# Fitting a minibinder to a loop-rich Kunitz protein surface

How does a small protein hold a surface where greasy side chains lie among charged groups and exposed backbone? Covering the greasy parts releases water favorably, but any polar group buried along with them needs a new partner. That is the problem at this site on C02F12.5, a BPTI/Kunitz inhibitor domain-containing protein from Caenorhabditis elegans.

The target sequence: QYACSSELKFGTACSENKTSTKWYYDSKLLFCYPYKYLGCGEGSNSFESNENCLESCKPADQFSCGGNTGPDGVCFAHGDQGCKKGTVCVMGGMVGFCCDKKIQDEWNKENSPKCLKGQVVQFKQWFGMTPLIGRSCSHNFCPEKSTCVQGKWTAYCCQ

The starting 63-residue minibinder: MKILRSRIEVYENEDSIIVKISLLVLDDEGKLYLDNETYFFKKDENGEWYLEDYRFERQDLNR

Co-folded model of the target and the binder:
Amino acid sequence: QYACSSELKFGTACSENKTSTKWYYDSKLLFCYPYKYLGCGEGSNSFESNENCLESCKPADQFSCGGNTGPDGVCFAHGDQGCKKGTVCVMGGMVGFCCDKKIQDEWNKENSPKCLKGQVVQFKQWFGMTPLIGRSCSHNFCPEKSTCVQGKWTAYCCQ
Amino acid sequence: MKILRSRIEVYENEDSIIVKISLLVLDDEGKLYLDNETYFFKKDENGEWYLEDYRFERQDLNR
Repeated sequence: QYACSSELKFGTACSENKTSTKWYYDSKLLFCYPYKYLGCGEGSNSFESNENCLESCKPADQFSCGGNTGPDGVCFAHGDQGCKKGTVCVMGGMVGFCCDKKIQDEWNKENSPKCLKGQVVQFKQWFGMTPLIGRSCSHNFCPEKSTCVQGKWTAYCCQ
Repeated sequence: MKILRSRIEVYENEDSIIVKISLLVLDDEGKLYLDNETYFFKKDENGEWYLEDYRFERQDLNR
């Protein structure tokens, strides 16, 4: 069974193990997101860290527009004139895609969320701190004493 | 067939290696593809490396 294509499984509560934060690969958005694992019954799409999940599941080059929407062409540099009006070139590793500017702006905004009250919960990466962003508030990935805010594609935590 | 661009990423631990290769391919008919390959190598109990898994994905860019 291909772990990266397997369904997310939260597991079940059990006396042997406490809950913990784990990561899964979301094939709808082509990225790894946190969830609360209940302690028993771990599925194959389950990783100990964001980095492990991305190393295992994310291809070397990303080739979709924000929200995994379809591109309107290909491009090869930021500001590439090959993208028609209303679209912008979004570069991946080797090739870029002409993406709907409005959708891309909404996507970019969700990747840099701001709280009405408090601060966005961060988590540590090897290169520094980044916003803790999940797929859904129902995945219970926010730490205690924080509030989960659900966006269009993703969710974040305010503390 | 021409490979217009290539990228390789290697992730290495004591007993595992993941090799990711992506290729921007132009075939003889002028069709453009983005190919992603991932090789998962593991070390067995005798210390010998073997290929545990392999994945290939192709995206058709001709739209």

All structures and binding outcomes here are computed, not measured. Each mutant is made from, and compared with, the best design so far, called the working design. Mutations are always in the binder, and target residues are identified as such.

## 1. Y11K, S22Y and R55I

On strands 1, 2 and 4 respectively, Y11 rests on target E55, S22 touches target M94, and R55 hydrogen-bonds to target Y2 and the target S56 backbone. Does predicted binding go up, go down or stay flat?

Down, so the starting design stays. The mutant has no reliable placement on the target, leaving the cause unclear.

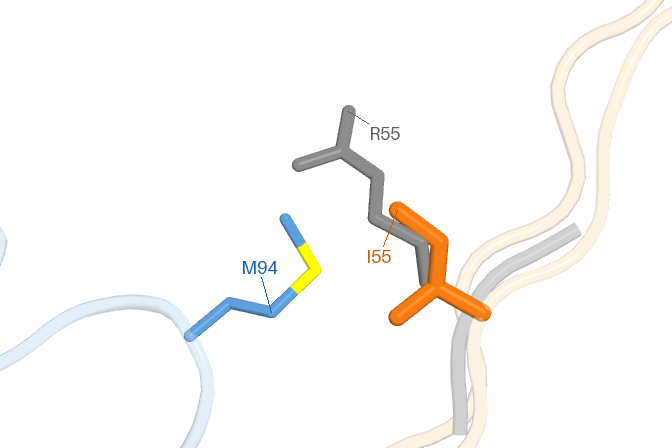
R55I with target M94, the old binder overlaid on the new pose; old side chains are gray, new ones orange and target residues blue. These views use one predicted model apiece and draw its polar contacts as dashes; the description keeps to bonds found in a majority of the models.

## 2. R5Y and E9R

On strand 1, R5 lies against target M94 and hydrogen-bonds to its backbone, while E9 touches target A60. What is the predicted effect on binding?

Neutral, and neither mutation is kept. The pose is too uncertain to show whether the replacements make comparable contacts.

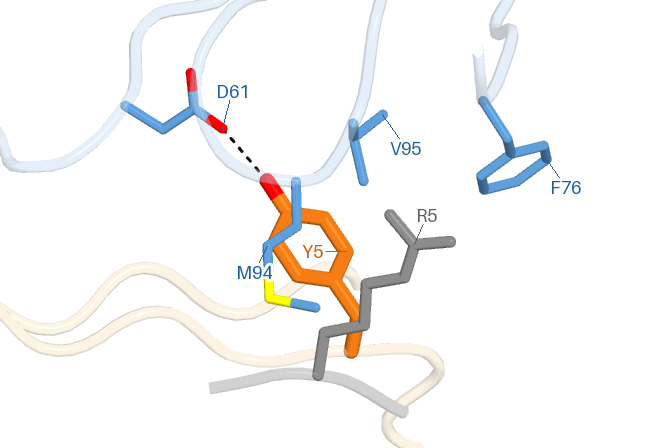
R5Y with target D61, F76, M94 and V95.

## 3. S22A, N36Q and E57Q

S22 meets target M94. N36, on strand 3, touches target P59 and bonds to the target backbone at A60 and D61. E57, on strand 4, grazes target P59. How should this mutant rank against the working design?

Slightly above it in predicted binding, and all three mutations carry forward. A22 retains target M94, Q36 keeps both backbone bonds while adding packing on target D61, and Q57 reaches target F63. The longer amide at 36 and the lost charge at 57 may each help.

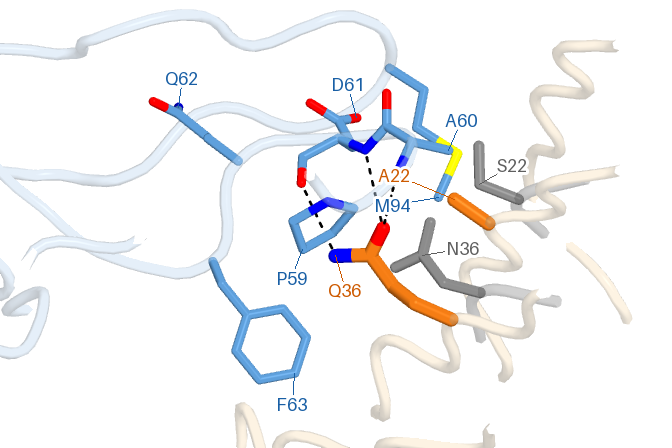
N36Q and S22A with target P59 through F63 and M94.

## 4. L24M, D53T and R55L

L24, on strand 2, leans on target F76. On strand 4, D53 brushes target Q1 and Y2, and R55 now rests on target Q1. Should we worry about wrecking binding?

No, the prediction is about unchanged, and the working design stands. M24 adds target V95, but binder L34 loses it, perhaps an even trade. T53 and L55 remain near target Q1, suggesting that arginine is dispensable at 55.

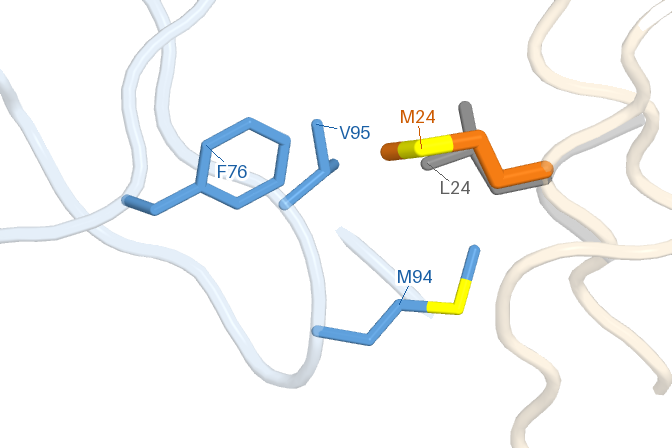
L24M with target F76, M94 and V95.

## 5. Q36E and Q59Y

Q36 bonds to the target backbone at A60 and D61. Q59, on strand 4, touches target F63 and bonds to its backbone. Could these mutations cost some grip?

Yes, the modelled grip loosens, and both are dropped. No trustworthy pose emerges. Glutamate cannot donate hydrogen bonds as glutamine does, and tyrosine may be too bulky, but either explanation is conjecture.

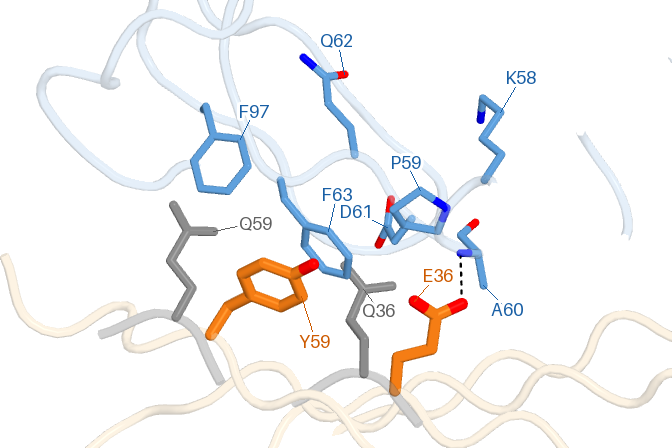
Q36E and Q59Y with target K58 through F63 and F97.

## 6. A22S, Q36S and Q57E

A22 touches target M94, Q36 holds the target loop from P59 to D61, and Q57 lies against target F63. Might this mutant bind more poorly?

Yes, far poorer binding is expected, so it is set aside. Its pose is uncertain, but its sequence is informative: two mutations restore starting residues, leaving serine at 36 as the only difference from the start. Since the start ranks only slightly below the working design, serine probably causes most of the loss, perhaps by being too short to reach the loop.

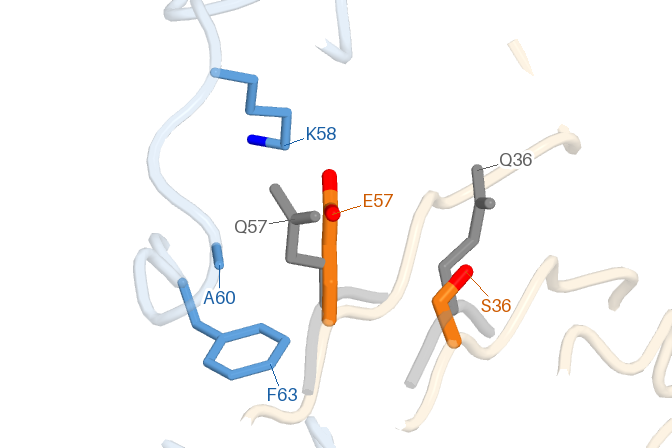
Q36S and Q57E with target K58, A60 and F63, the old binder overlaid on the new pose.

## 7. I18H and R58L

I18, on strand 2, skims target E55 and S56, while R58, on strand 4, hardly reaches target F63. Is predicted binding up, down or flat?

Flat, and neither mutation is adopted. H18 settles against target S56, and L58 finds no lasting partner. With so little contact beforehand, these positions may have little to lose.

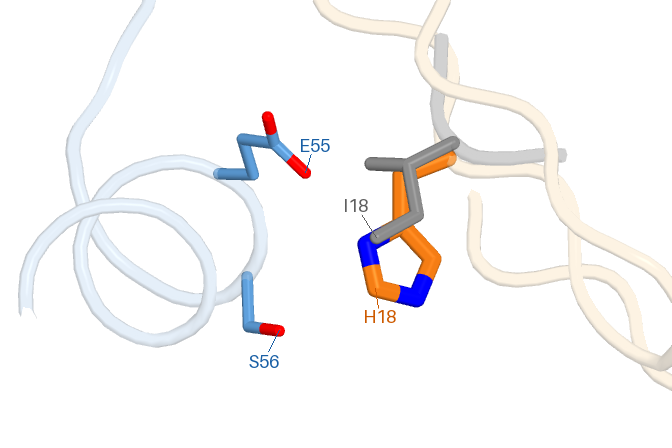
I18H with target E55 and S56.

## 8. E9I and Q59L

E9 sits against target A60, and Q59 meets target F63 through packing and a backbone hydrogen bond. What verdict describes the predicted effect on binding?

Positive, by a large margin, making this the working design. I9 still covers target A60, while L59 gives up the hydrogen bond and nestles among target F63, P71 and F97. Both mutations put hydrocarbon against nonpolar partners, which plausibly avoids the cost of stripping water from polar side chains. Their separate shares are unknown.

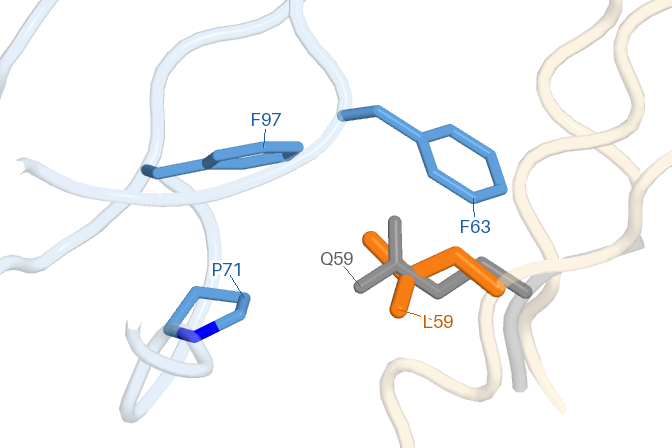
Q59L with target F63, P71 and F97.

## 9. R5F and R63F

R5 spans target F76 and M94, bonding to the latter's backbone. R63, at the binder's tail, grazes target D72. Where should this mutant rank against the working design?

Below it in predicted binding, so both arginines stay. The tail's new phenylalanine lies along target P71 through V74, but F5 loses the hydrogen bond and most of its packing, and binder R7 leaves target G93 and M94. The losses on strand 1 seem to outweigh the new contacts.

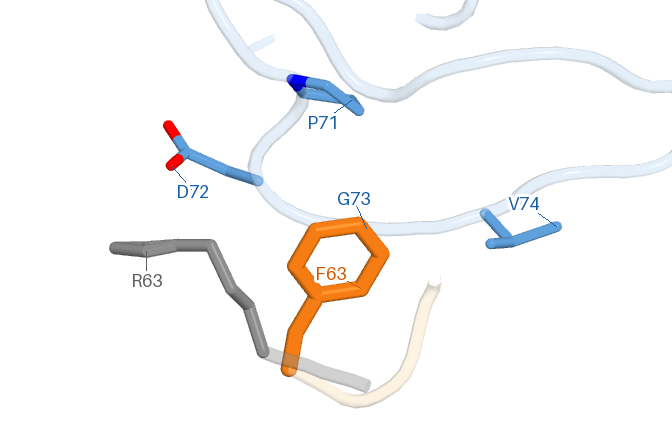
R63F with target P71, D72, G73 and V74.

## 10. A22M and F40I

A22 touches only target M94, and F40, on strand 3, covers target Y2 and S56. Is there reason to fear for binding?

No, it is predicted to improve, and both mutations join the working design. M22 reaches target A60, D61, F63 and M94, and binder R7 gains a salt bridge to target D61. I40 merely brushes target S56, so flexible methionine filling space between target loops is the likelier cause, though it is not tested alone.

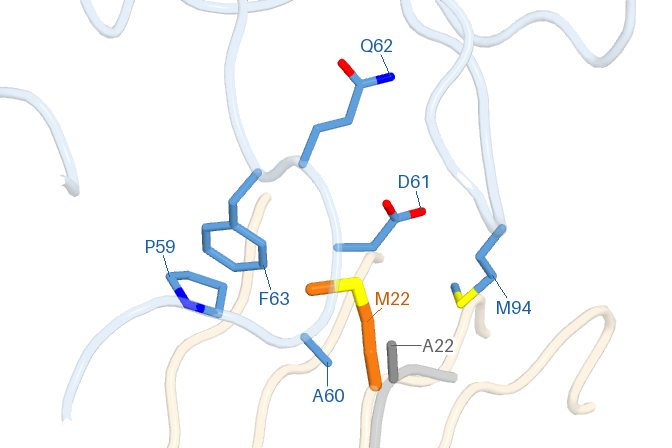
A22M with target P59 through F63 and M94.

## 11. M22Q and Q57G

M22 lies among target A60, D61, F63 and M94, and Q57 also touches target F63. Could the binder lose some of its hold?

Yes, the computed hold weakens greatly, and the mutant is discarded. Q22 hydrogen-bonds to target D61, but neither new residue reaches target F63, and binder R7 loses its salt bridge. An amide may suit this partly greasy space poorly, and glycine may also loosen strand 4.

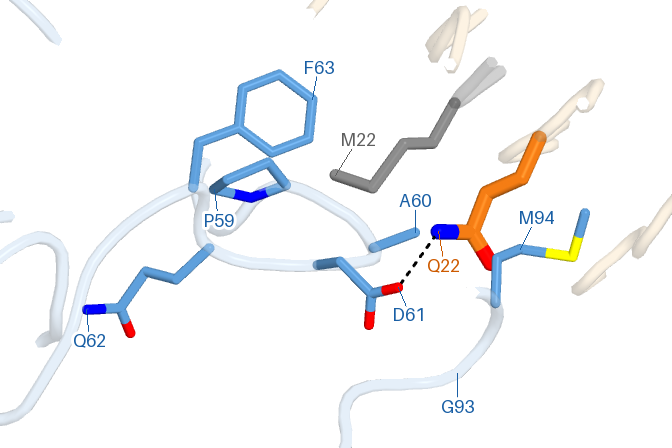
M22Q with target P59 through F63, G93 and M94.

## 12. N13T and E52S

N13, on strand 1, just reaches target E55, while E52, on strand 4, has no regular target partner. Might we expect poorer binding?

No, predicted binding is similar, and the working design is retained. Neither T13 nor S52 holds on to the target, which probably explains the indifference.

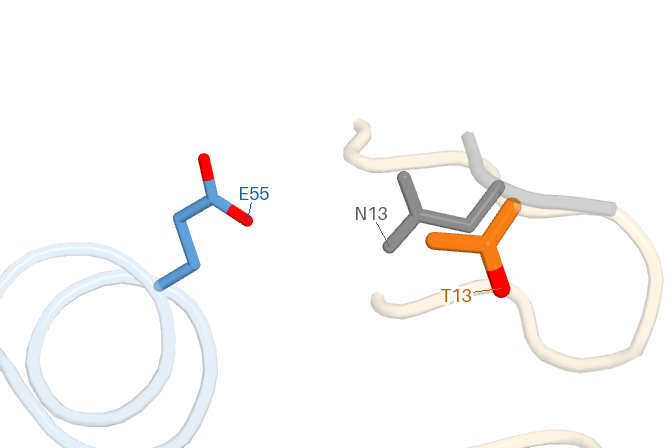
N13T with target E55.

## 13. R5K, I9D and M22S

R5 contacts target F76 and M94, I9 covers target A60, and M22 bridges target A60, D61, F63 and M94. Does modelled binding rise, fall or hold level?

It falls sharply, and nothing is kept. K5 preserves the backbone bond but loses target F76, D9 scarcely meets target A60, and S22 retains only target M94. Binder R7 again loses its salt bridge. Thinner packing is a likely cause, though no single mutation can be blamed.

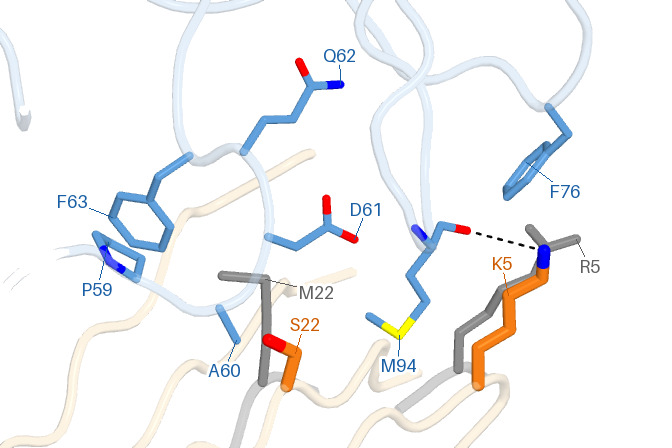
M22S and R5K with target P59 through F63, F76 and M94.

## 14. R5M and I18N

R5 rests on target F76 and M94 and bonds to the latter's backbone, while I18 now sits against target S56. What effect on binding is predicted?

Negative, strongly so, and both mutations are rejected. M5 touches target M94 without the hydrogen bond and loses target F76, while N18 only skims target E55 and S56. Either loss could matter.

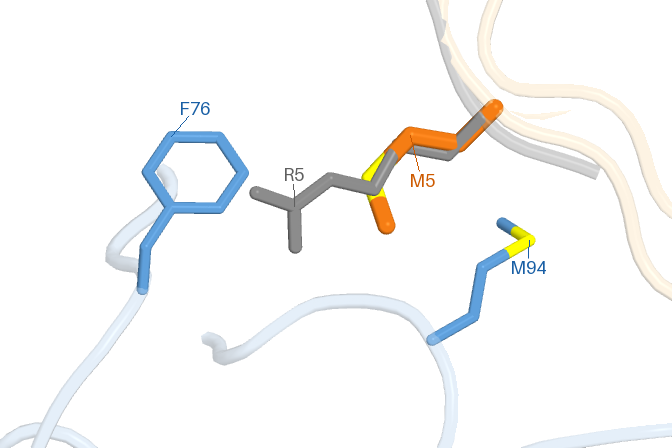
R5M with target F76 and M94.

## What the target asks of a binder

The best design is mutant 10, carrying E9I, S22M, N36Q, F40I, E57Q and Q59L. It is predicted to bind far better than the start, with moderate confidence in its interface.

Its sequence: MKILRSRIIVYENEDSIIVKIMLLVLDDEGKLYLDQETYIFKKDENGEWYLEDYRFQRLDLNR

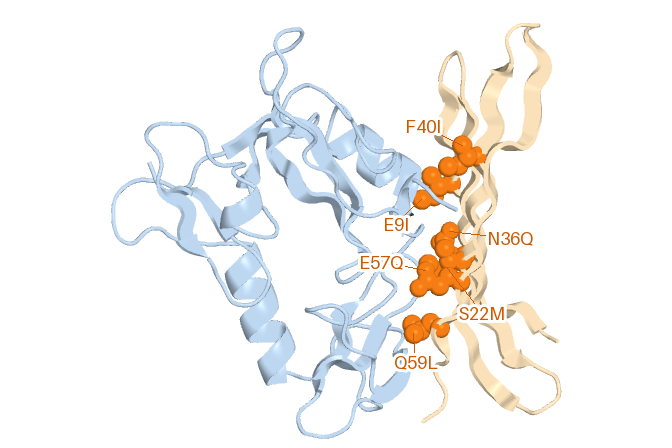
The final complex, with the target pale blue, the binder pale orange and side chains that differ from the start as orange spheres.

The predictions favor nonpolar side chains at the center: isoleucine at 9 over target A60, methionine at 22 reaching target F63 and M94, and leucine at 59 among target F63, P71 and F97. Around these, they favor long hydrogen-bond donors. Binder R5 meets the target backbone at M94, binder R7 and Q36 meet it at A60, and binder K20 meets it at L54, E55 and K58. R7 also pairs with target D61.

They disfavor serine or glutamine in place of methionine at 22, serine or glutamate at 36, aspartate at 9, glycine at 57 and tyrosine at 59, although each is tried alongside other mutations. Arginine looks safest at 5, even though one mutant with tyrosine there holds level. Positions 13, 52 and 58, which have little target contact, appear freer to vary.